# Designing a minibinder against PP_5221

The target is PP_5221, a protein of the UPF0178 family. The binding site combines a lysine-rich helix with a neighbouring loop that offers hydrophobic side chains and exposed backbone.

Target sequence: MRVWIDADACPKAAKDLIVKFALKRKFEVVMVAGQAVAKPAFAIVRLIVVPSGMDAADDYIVEHAVPGELVICSDVPLADRLVKKGVAALDPRGREFDERNMGDRLAARNLFTELREQGQVGGGQAAYGEREKQAFANALDRIIARLSKG

Starting binder, 93 residues in four helices: MEELIDEIMDRALDAHFEVVDAVEQNPSLSKEEAERILEEALKIVMAAAIRKGLELGISEEFVRRYMRELFEKDSIAGKLLEEVLEEEERRRQ

The predicted pose of the binder on its target:
């Protein structure tokens, strides 16, 4: 069982937590990045560098992740592609994507993007603190246990 | 006892992740320099965690087994751990 991360998009706190979980629970972490990045020298952490290009990491992840694996992502269109092929997708804030909620989340994301382009809402991201880390840790733990029974 | 060593290792790994970030943010380091820094930093962190566990009363056998379970024996981190364990044993004798 593998957990996939876009190393350029995933928050540091979430990446660090995933690596800690992987060391204890013994699953592989695959980091996908646009260029070589420093990583801990742990065998369970693998780095894959994909050549530059918009969405190259996303495309690589969708192509190679298989059912029974988990992808950490916050991009709703990416999550939609993953869920449709049976790959679990988890937001770094602890919310799992599924087919039942995907349409609503995609519609909400599209509306928010339209409002932002019209200047009606801000484009900034909320802070990522201890509450967010705990929610993510709890969801990660639940999902890894589920997928490991598999 | 397991909760105590988990906390020690959690803090040790956080310290190591900060070094990983610092190396990544320094573009003047060669690949070889970055690798050396990360390996030495990991050894320092492992040694500090082992010493803290022993200081707090965790048995040497438990600390060694716990650390060996975290890292694969044939990996870079596993080999570094064995070096650290030998060095710490000599230091106490």

The target's helix presents K12, D16, V19, K20, L23 and K24, with K26 just beyond it, and its loop runs from V37 to I44. The binder meets this surface mainly through helix 1 and the end of helix 3.

All structures here are computed, and each mutation's effect is inferred from how favorably the predicted interface is judged, with nothing measured. Each step mutates the parent, the best binder so far, which is replaced only when a variant improves on it.

## Helix 1 and its supporting positions

Step 1 combines V20Q, F71Y and D74E. In helix 1, V20 rests on target A38, K39 and P40, while F71 in helix 3 lies against target L23 and F42. D74, in the following loop, has no consistent partner. The predicted effect is strongly negative, and no reliable binding pose emerges. Adding polar groups at two hydrophobic contacts may be responsible, but the mutations cannot be separated.

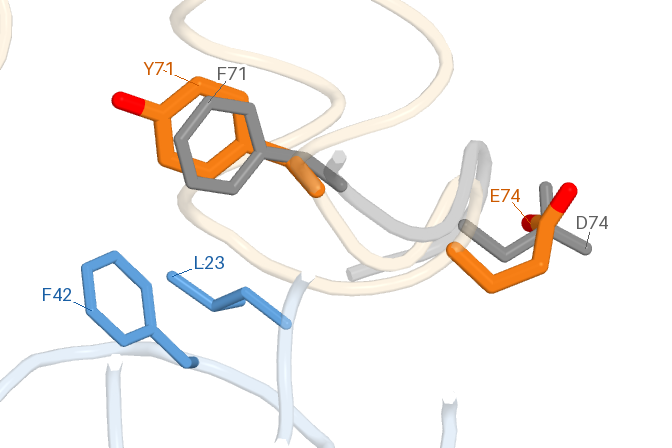
F71Y and D74E overlaid on the parent's pose near target L23 and F42, with old side chains gray, new ones orange and target residues blue. Only one of the repeated predictions is pictured each time, with dashes for its possible hydrogen bonds; a bond that most other predictions lack is treated as absent in the text.

Step 2 makes I5M at a helix 1 position with no steady hold on the target. The change is predicted to be advantageous and is carried forward. M5 makes no lasting contact either, but binder E2 gains a salt bridge to target K24. Any benefit is probably indirect, perhaps through how the helix settles.

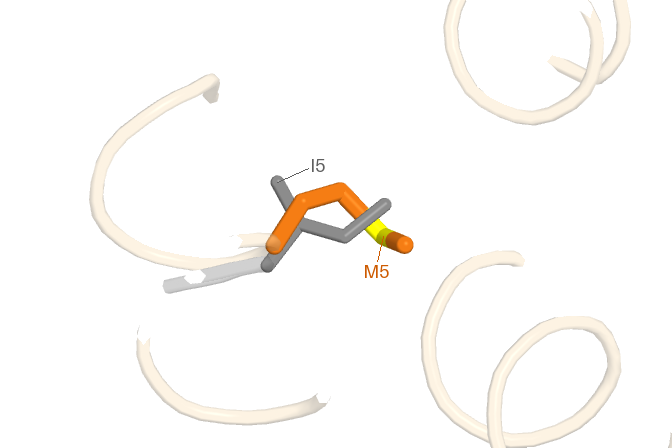
I5M, with no target residue near enough to draw.

In step 3, D21S replaces an aspartate that lies against target K12 and forms a salt bridge with it. The prediction is essentially unchanged, so the parent stays. Serine still touches K12, and binder E18 now sits near the like-charged target D16. The bridge seems dispensable here, possibly because E18 can also pair with K12.

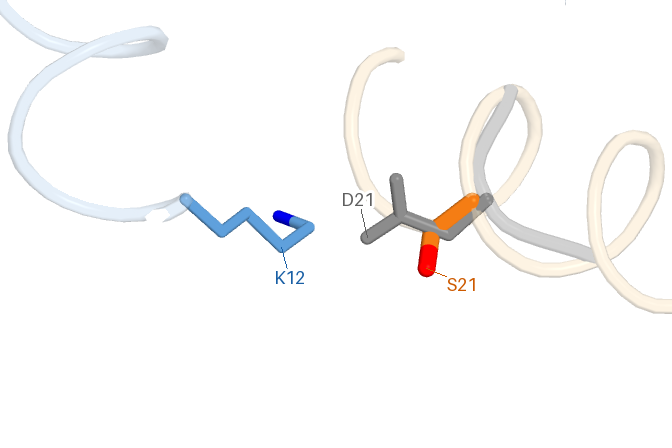
D21S beside target K12.

Step 4 brings E2W, D14W and E24V into helix 1. E2 pairs with target K24, and D14 pairs with target K20 while lying near target D16. E24 touches target V37 and hydrogen-bonds to the backbone of A38. Together they are predicted to be highly damaging. W2 finds no partner, W14 leans on target D16 and L17, and V24 touches A38 without the hydrogen bond. Binder L13 also loses target F42, and V20 loses A38 and K39. Giving up polar interactions while loosening this packing plausibly explains the cost.

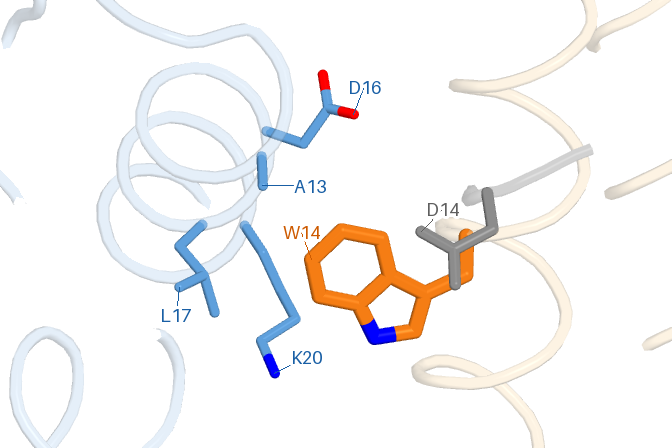
D14W among target A13, D16, L17 and K20.

Step 5 introduces E18A, E24N and V63I. E18 forms a salt bridge with target K12, E24 meets target V37 and the A38 backbone, and V63 in helix 3 has no regular target contact. The predicted effect is positive, and all three enter the parent. N24 retains the hydrogen bond and lies against A38, which binder V20 stops touching. A18 and I63 have no steady partners. Removing negative charge near target D16 may help, as may the shorter polar residue at 24, but none can be credited individually.

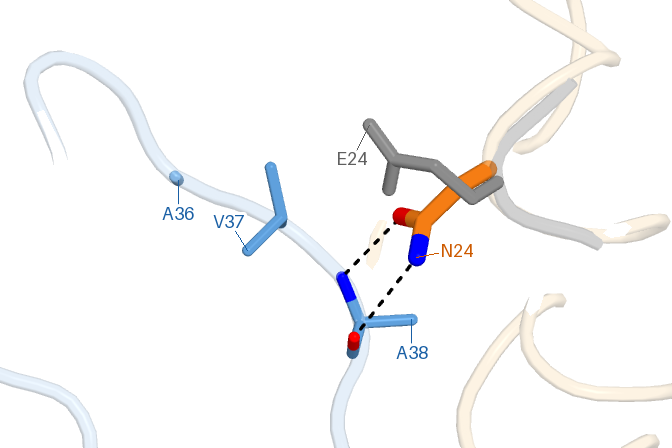
E24N alongside target A36, V37 and A38.

Step 6 makes R11K, V20A and N24E. R11 has no stable partner, V20 covers target K39 and P40, and N24 bonds to the target's A38 backbone. This combination is predicted to be severely damaging. None of the new side chains holds a contact, and binder L13 and F17 lose target F42 and P40, respectively. Since glutamate served at 24 in earlier parents, the likelier culprit is alanine being too small to reach the loop.

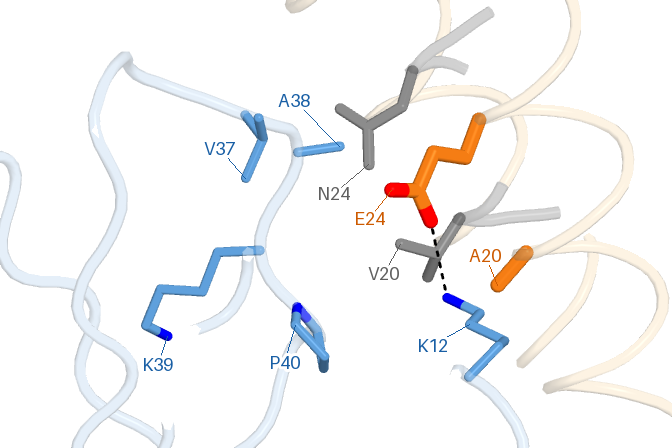
N24E and V20A near target K12 and V37 through P40.

Step 7 tests F17Y, N24G and E69S. F17 sits centrally among target D16, V19, K20 and P40. N24 holds target A38, and E69 in helix 3 has a backbone hydrogen bond with target K26. The predicted effect is sharply negative, leaving no dependable pose to inspect. A hydroxyl may fit poorly in the enclosed space around F17, though the other changes could contribute.

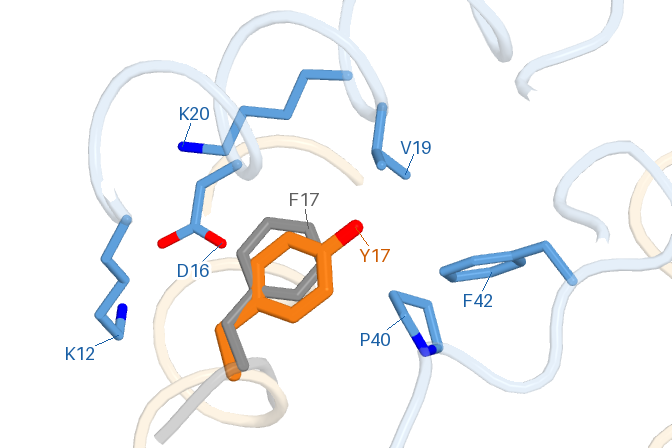
F17Y surrounded by target K12, D16, V19, K20, P40 and F42.

## Helices 2 and 3 and the flanks of helix 1

Step 8, R64K, alters a helix 3 residue that does not consistently reach the target. It is predicted to be tolerated without gain and is not kept. Lysine likewise has no partner, as suits a swap that preserves charge outside the interface.

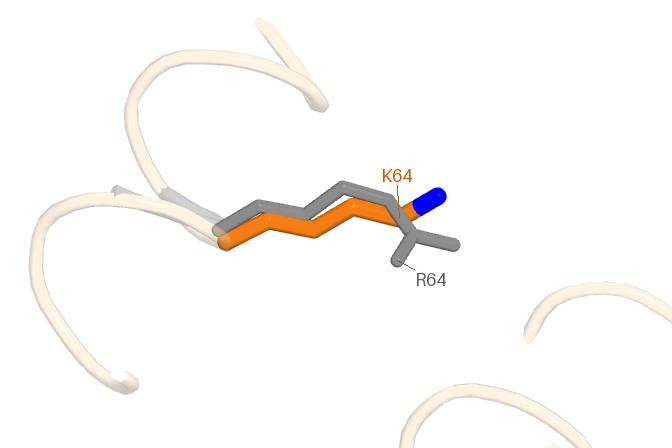
R64K, with no target residue in drawing range.

Step 9 joins D14W, N24L and E72L. D14 bridges to target K20, N24 bonds to target A38, and E72, in the loop after helix 3, touches target A43. The predicted effect is heavily negative, and the binder has no convincing placement. As in step 4, hydrophobic residues at 14 and 24 remove a charge pair and a side-chain hydrogen-bonding group, which may be the shared cause.

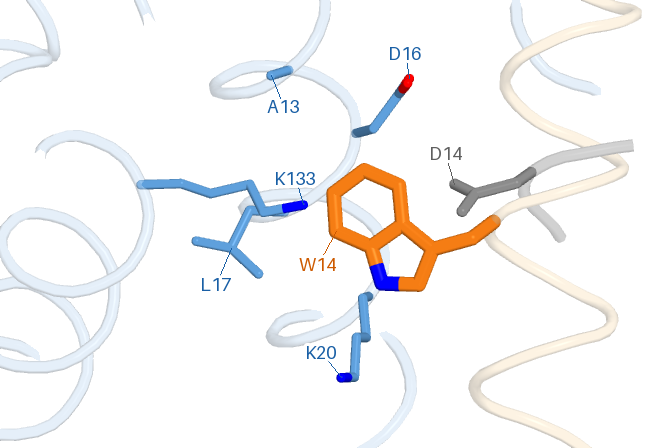
D14W near target A13, D16, L17, K20 and K133.

In step 10, L38H changes a helix 2 leucine that only grazes target A38 and K39. This single mutation is predicted to be very damaging. Histidine settles against A38, so lost contacts do not explain the result. The leucine may support the binder's own packing beside the target loop, a role a polar ring would fill poorly.

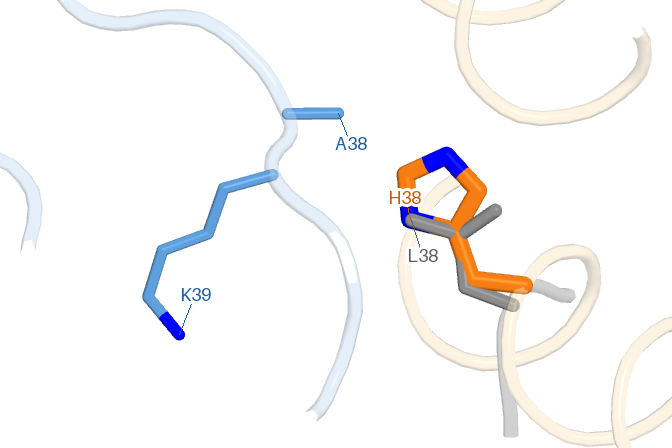
L38H facing target A38 and K39.

Step 11 combines D6E, V20A and F71Y. D6 pairs with target K24, V20 rests on target K39 and P40, and F71 meets target L23 and F42. The predicted effect is negative. E6 and Y71 keep their partners, but A20 again loses the loop. Binder E2 and D10 lose their salt bridges, while helix 2 gains contacts with target A36 and A38. The pattern suggests a shifted fit, and again points to V20A without isolating it.

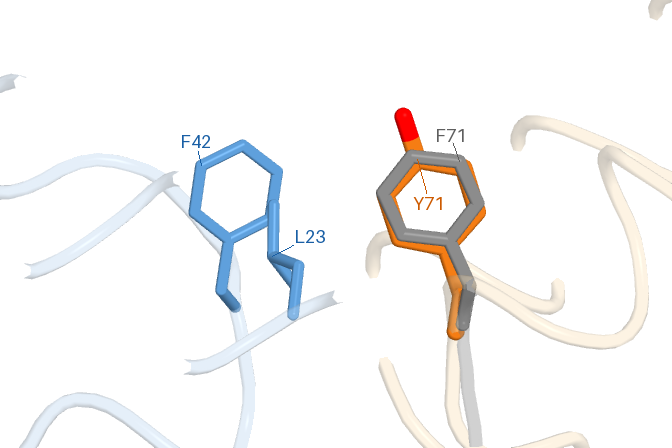
F71Y against target L23 and F42.

## Helix 4 and the target loop

Step 12, A77F, enlarges a helix 4 residue that touches target F42. The mutation is predicted to be damaging. F77 still meets F42, and binder H16 gains contacts with target P40, F42 and the A41 backbone, while E2 loses target K24. Despite the added contacts, the large ring may crowd a space suited to alanine.

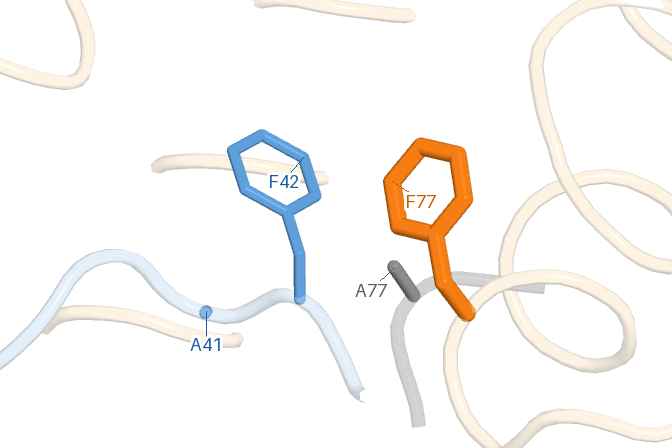
A77F next to target A41 and F42.

Step 13 makes S75E, also in helix 4, where serine lies against target A43. Here the predicted effect is positive, and the variant becomes the parent. E75 only brushes A43. The H16 gains and E2 loss of step 12 recur, so they cannot alone explain the opposite outcome. Glutamate may stabilize the start of helix 4 or suit the lysine-rich site.

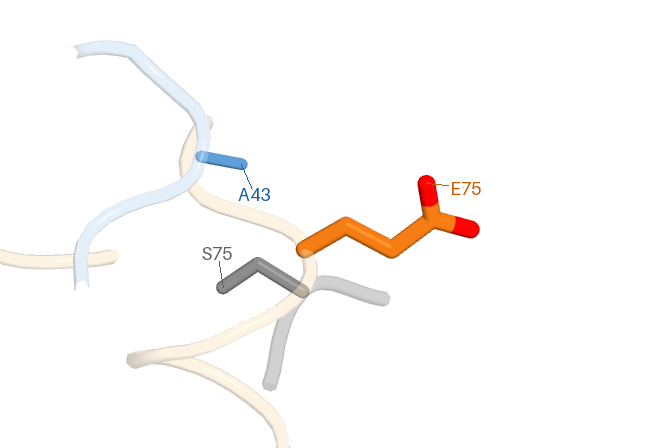
S75E near target A43.

## The rim and centre of the interface

Step 14 tests N24G alone, removing the side chain that touches target A38 and bonds to its backbone. The predicted effect is neutral, and the parent is retained. Glycine makes only slight contact, and binder V23 also loses A38. The hydrogen bond thus appears optional, shifting suspicion in step 7 toward F17Y or E69S.

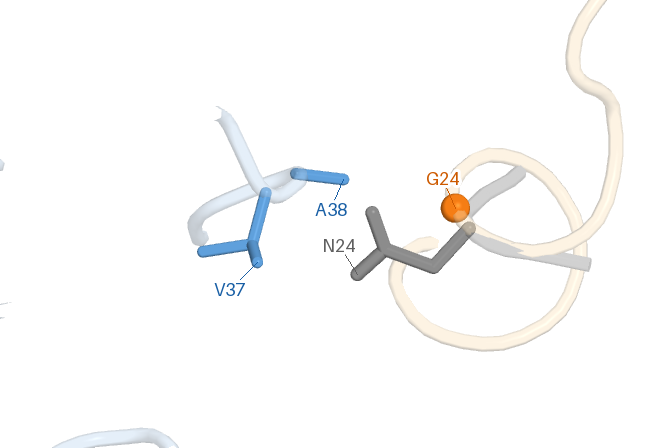
N24G opposite target V37 and A38.

Step 15, L38Q, replaces the leucine that skims target A38, K39 and A41. It is predicted to be damaging. Glutamine lightly touches these residues and P40, and binder N24 gains target V37. Both polar replacements at 38 fare worse, supporting a structural role for the leucine.

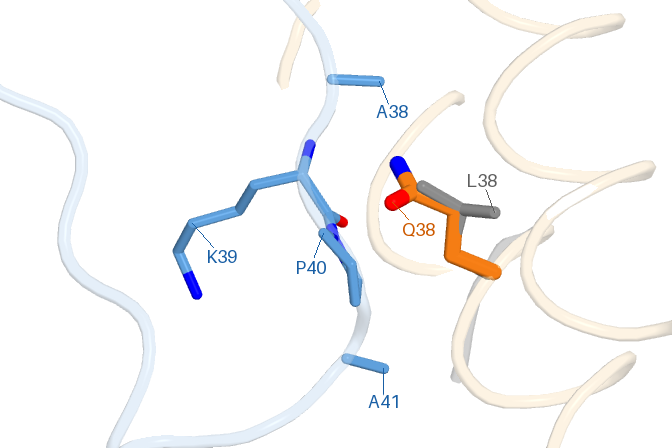
L38Q along target A38 through A41.

In step 16, Y66S shortens a helix 3 residue in faint contact with target K24. The change is predicted to be tolerated but brings no improvement, so it is dropped. Serine has no steady contact, and binder D6 loses its bridge to K24, suggesting that this edge contributes little.

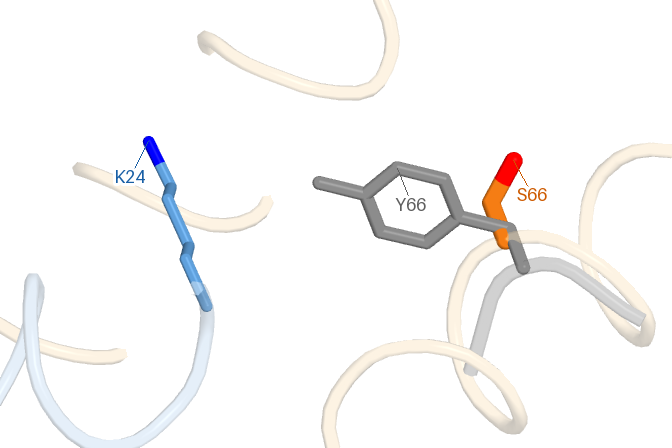
Y66S near target K24.

Step 17 makes L13Q, F17W and D74Q. L13 touches target K20, L23 and F42, and F17 nestles among target D16, V19, K20 and P40. In this parent, D74 lies along target F42 to I44, bonding to the A43 and I44 backbone. The predicted effect is strongly negative. Q13 keeps only K20, and W17 trades V19 and K20 for target K15, while Q74 preserves the backbone bonds. Binder D10 loses its bridge to K20, and H16 loses P40 and A41. Disruption of the hydrophobic centre is the likeliest reason.

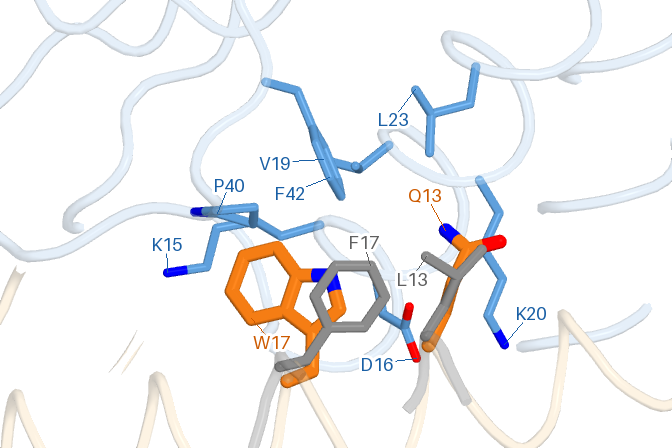
F17W and L13Q among target K15, D16, V19, K20, L23, P40 and F42.

The best design carries I5M, E18A, E24N, V63I and S75E. It is predicted to be far better than the start, with a confidently modelled interface.

Final sequence: MEELMDEIMDRALDAHFAVVDAVNQNPSLSKEEAERILEEALKIVMAAAIRKGLELGISEEFIRRYMRELFEKDEIAGKLLEEVLEEEERRRQ

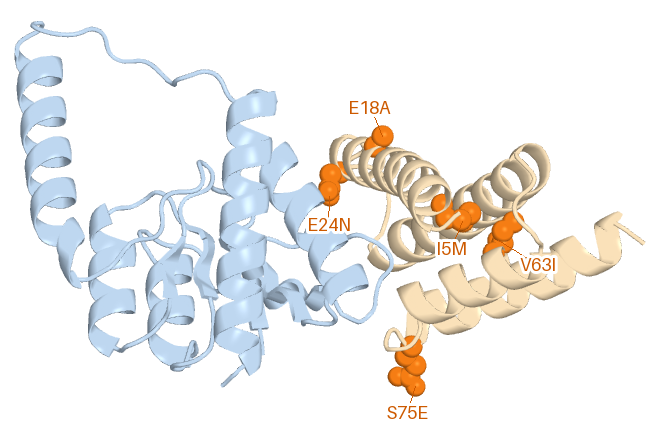
The final complex, with the target pale blue, the binder pale orange and side chains that differ from the start as orange spheres.

## What the target wants

The predictions favor a closely fitted hydrophobic centre. Binder L13 and F71 cover target L23 and F42, F17 fits between the target's helix and P40, and V20 reaches its loop. The evidence for keeping these residues comes from combined mutations. Single mutations argue more directly for hydrophobic leucine at binder position 38 and small alanine at 77.

Around this centre, the modelled interface uses acidic residues at binder positions 10 and 14 for target K20. Binder H16 and D74 hydrogen-bond to the target loop's backbone, and the end of helix 3 holds target K26. Glutamate is favored over serine at 75. The salt bridges from binder D6 and D21 and the hydrogen bond from N24 each appear dispensable in the parent tested.

The predictions discourage shrinking binder V20, adding polarity or bulk to the centre, placing polar residues at 38 or a large ring at 77, and making 14 and 24 hydrophobic together.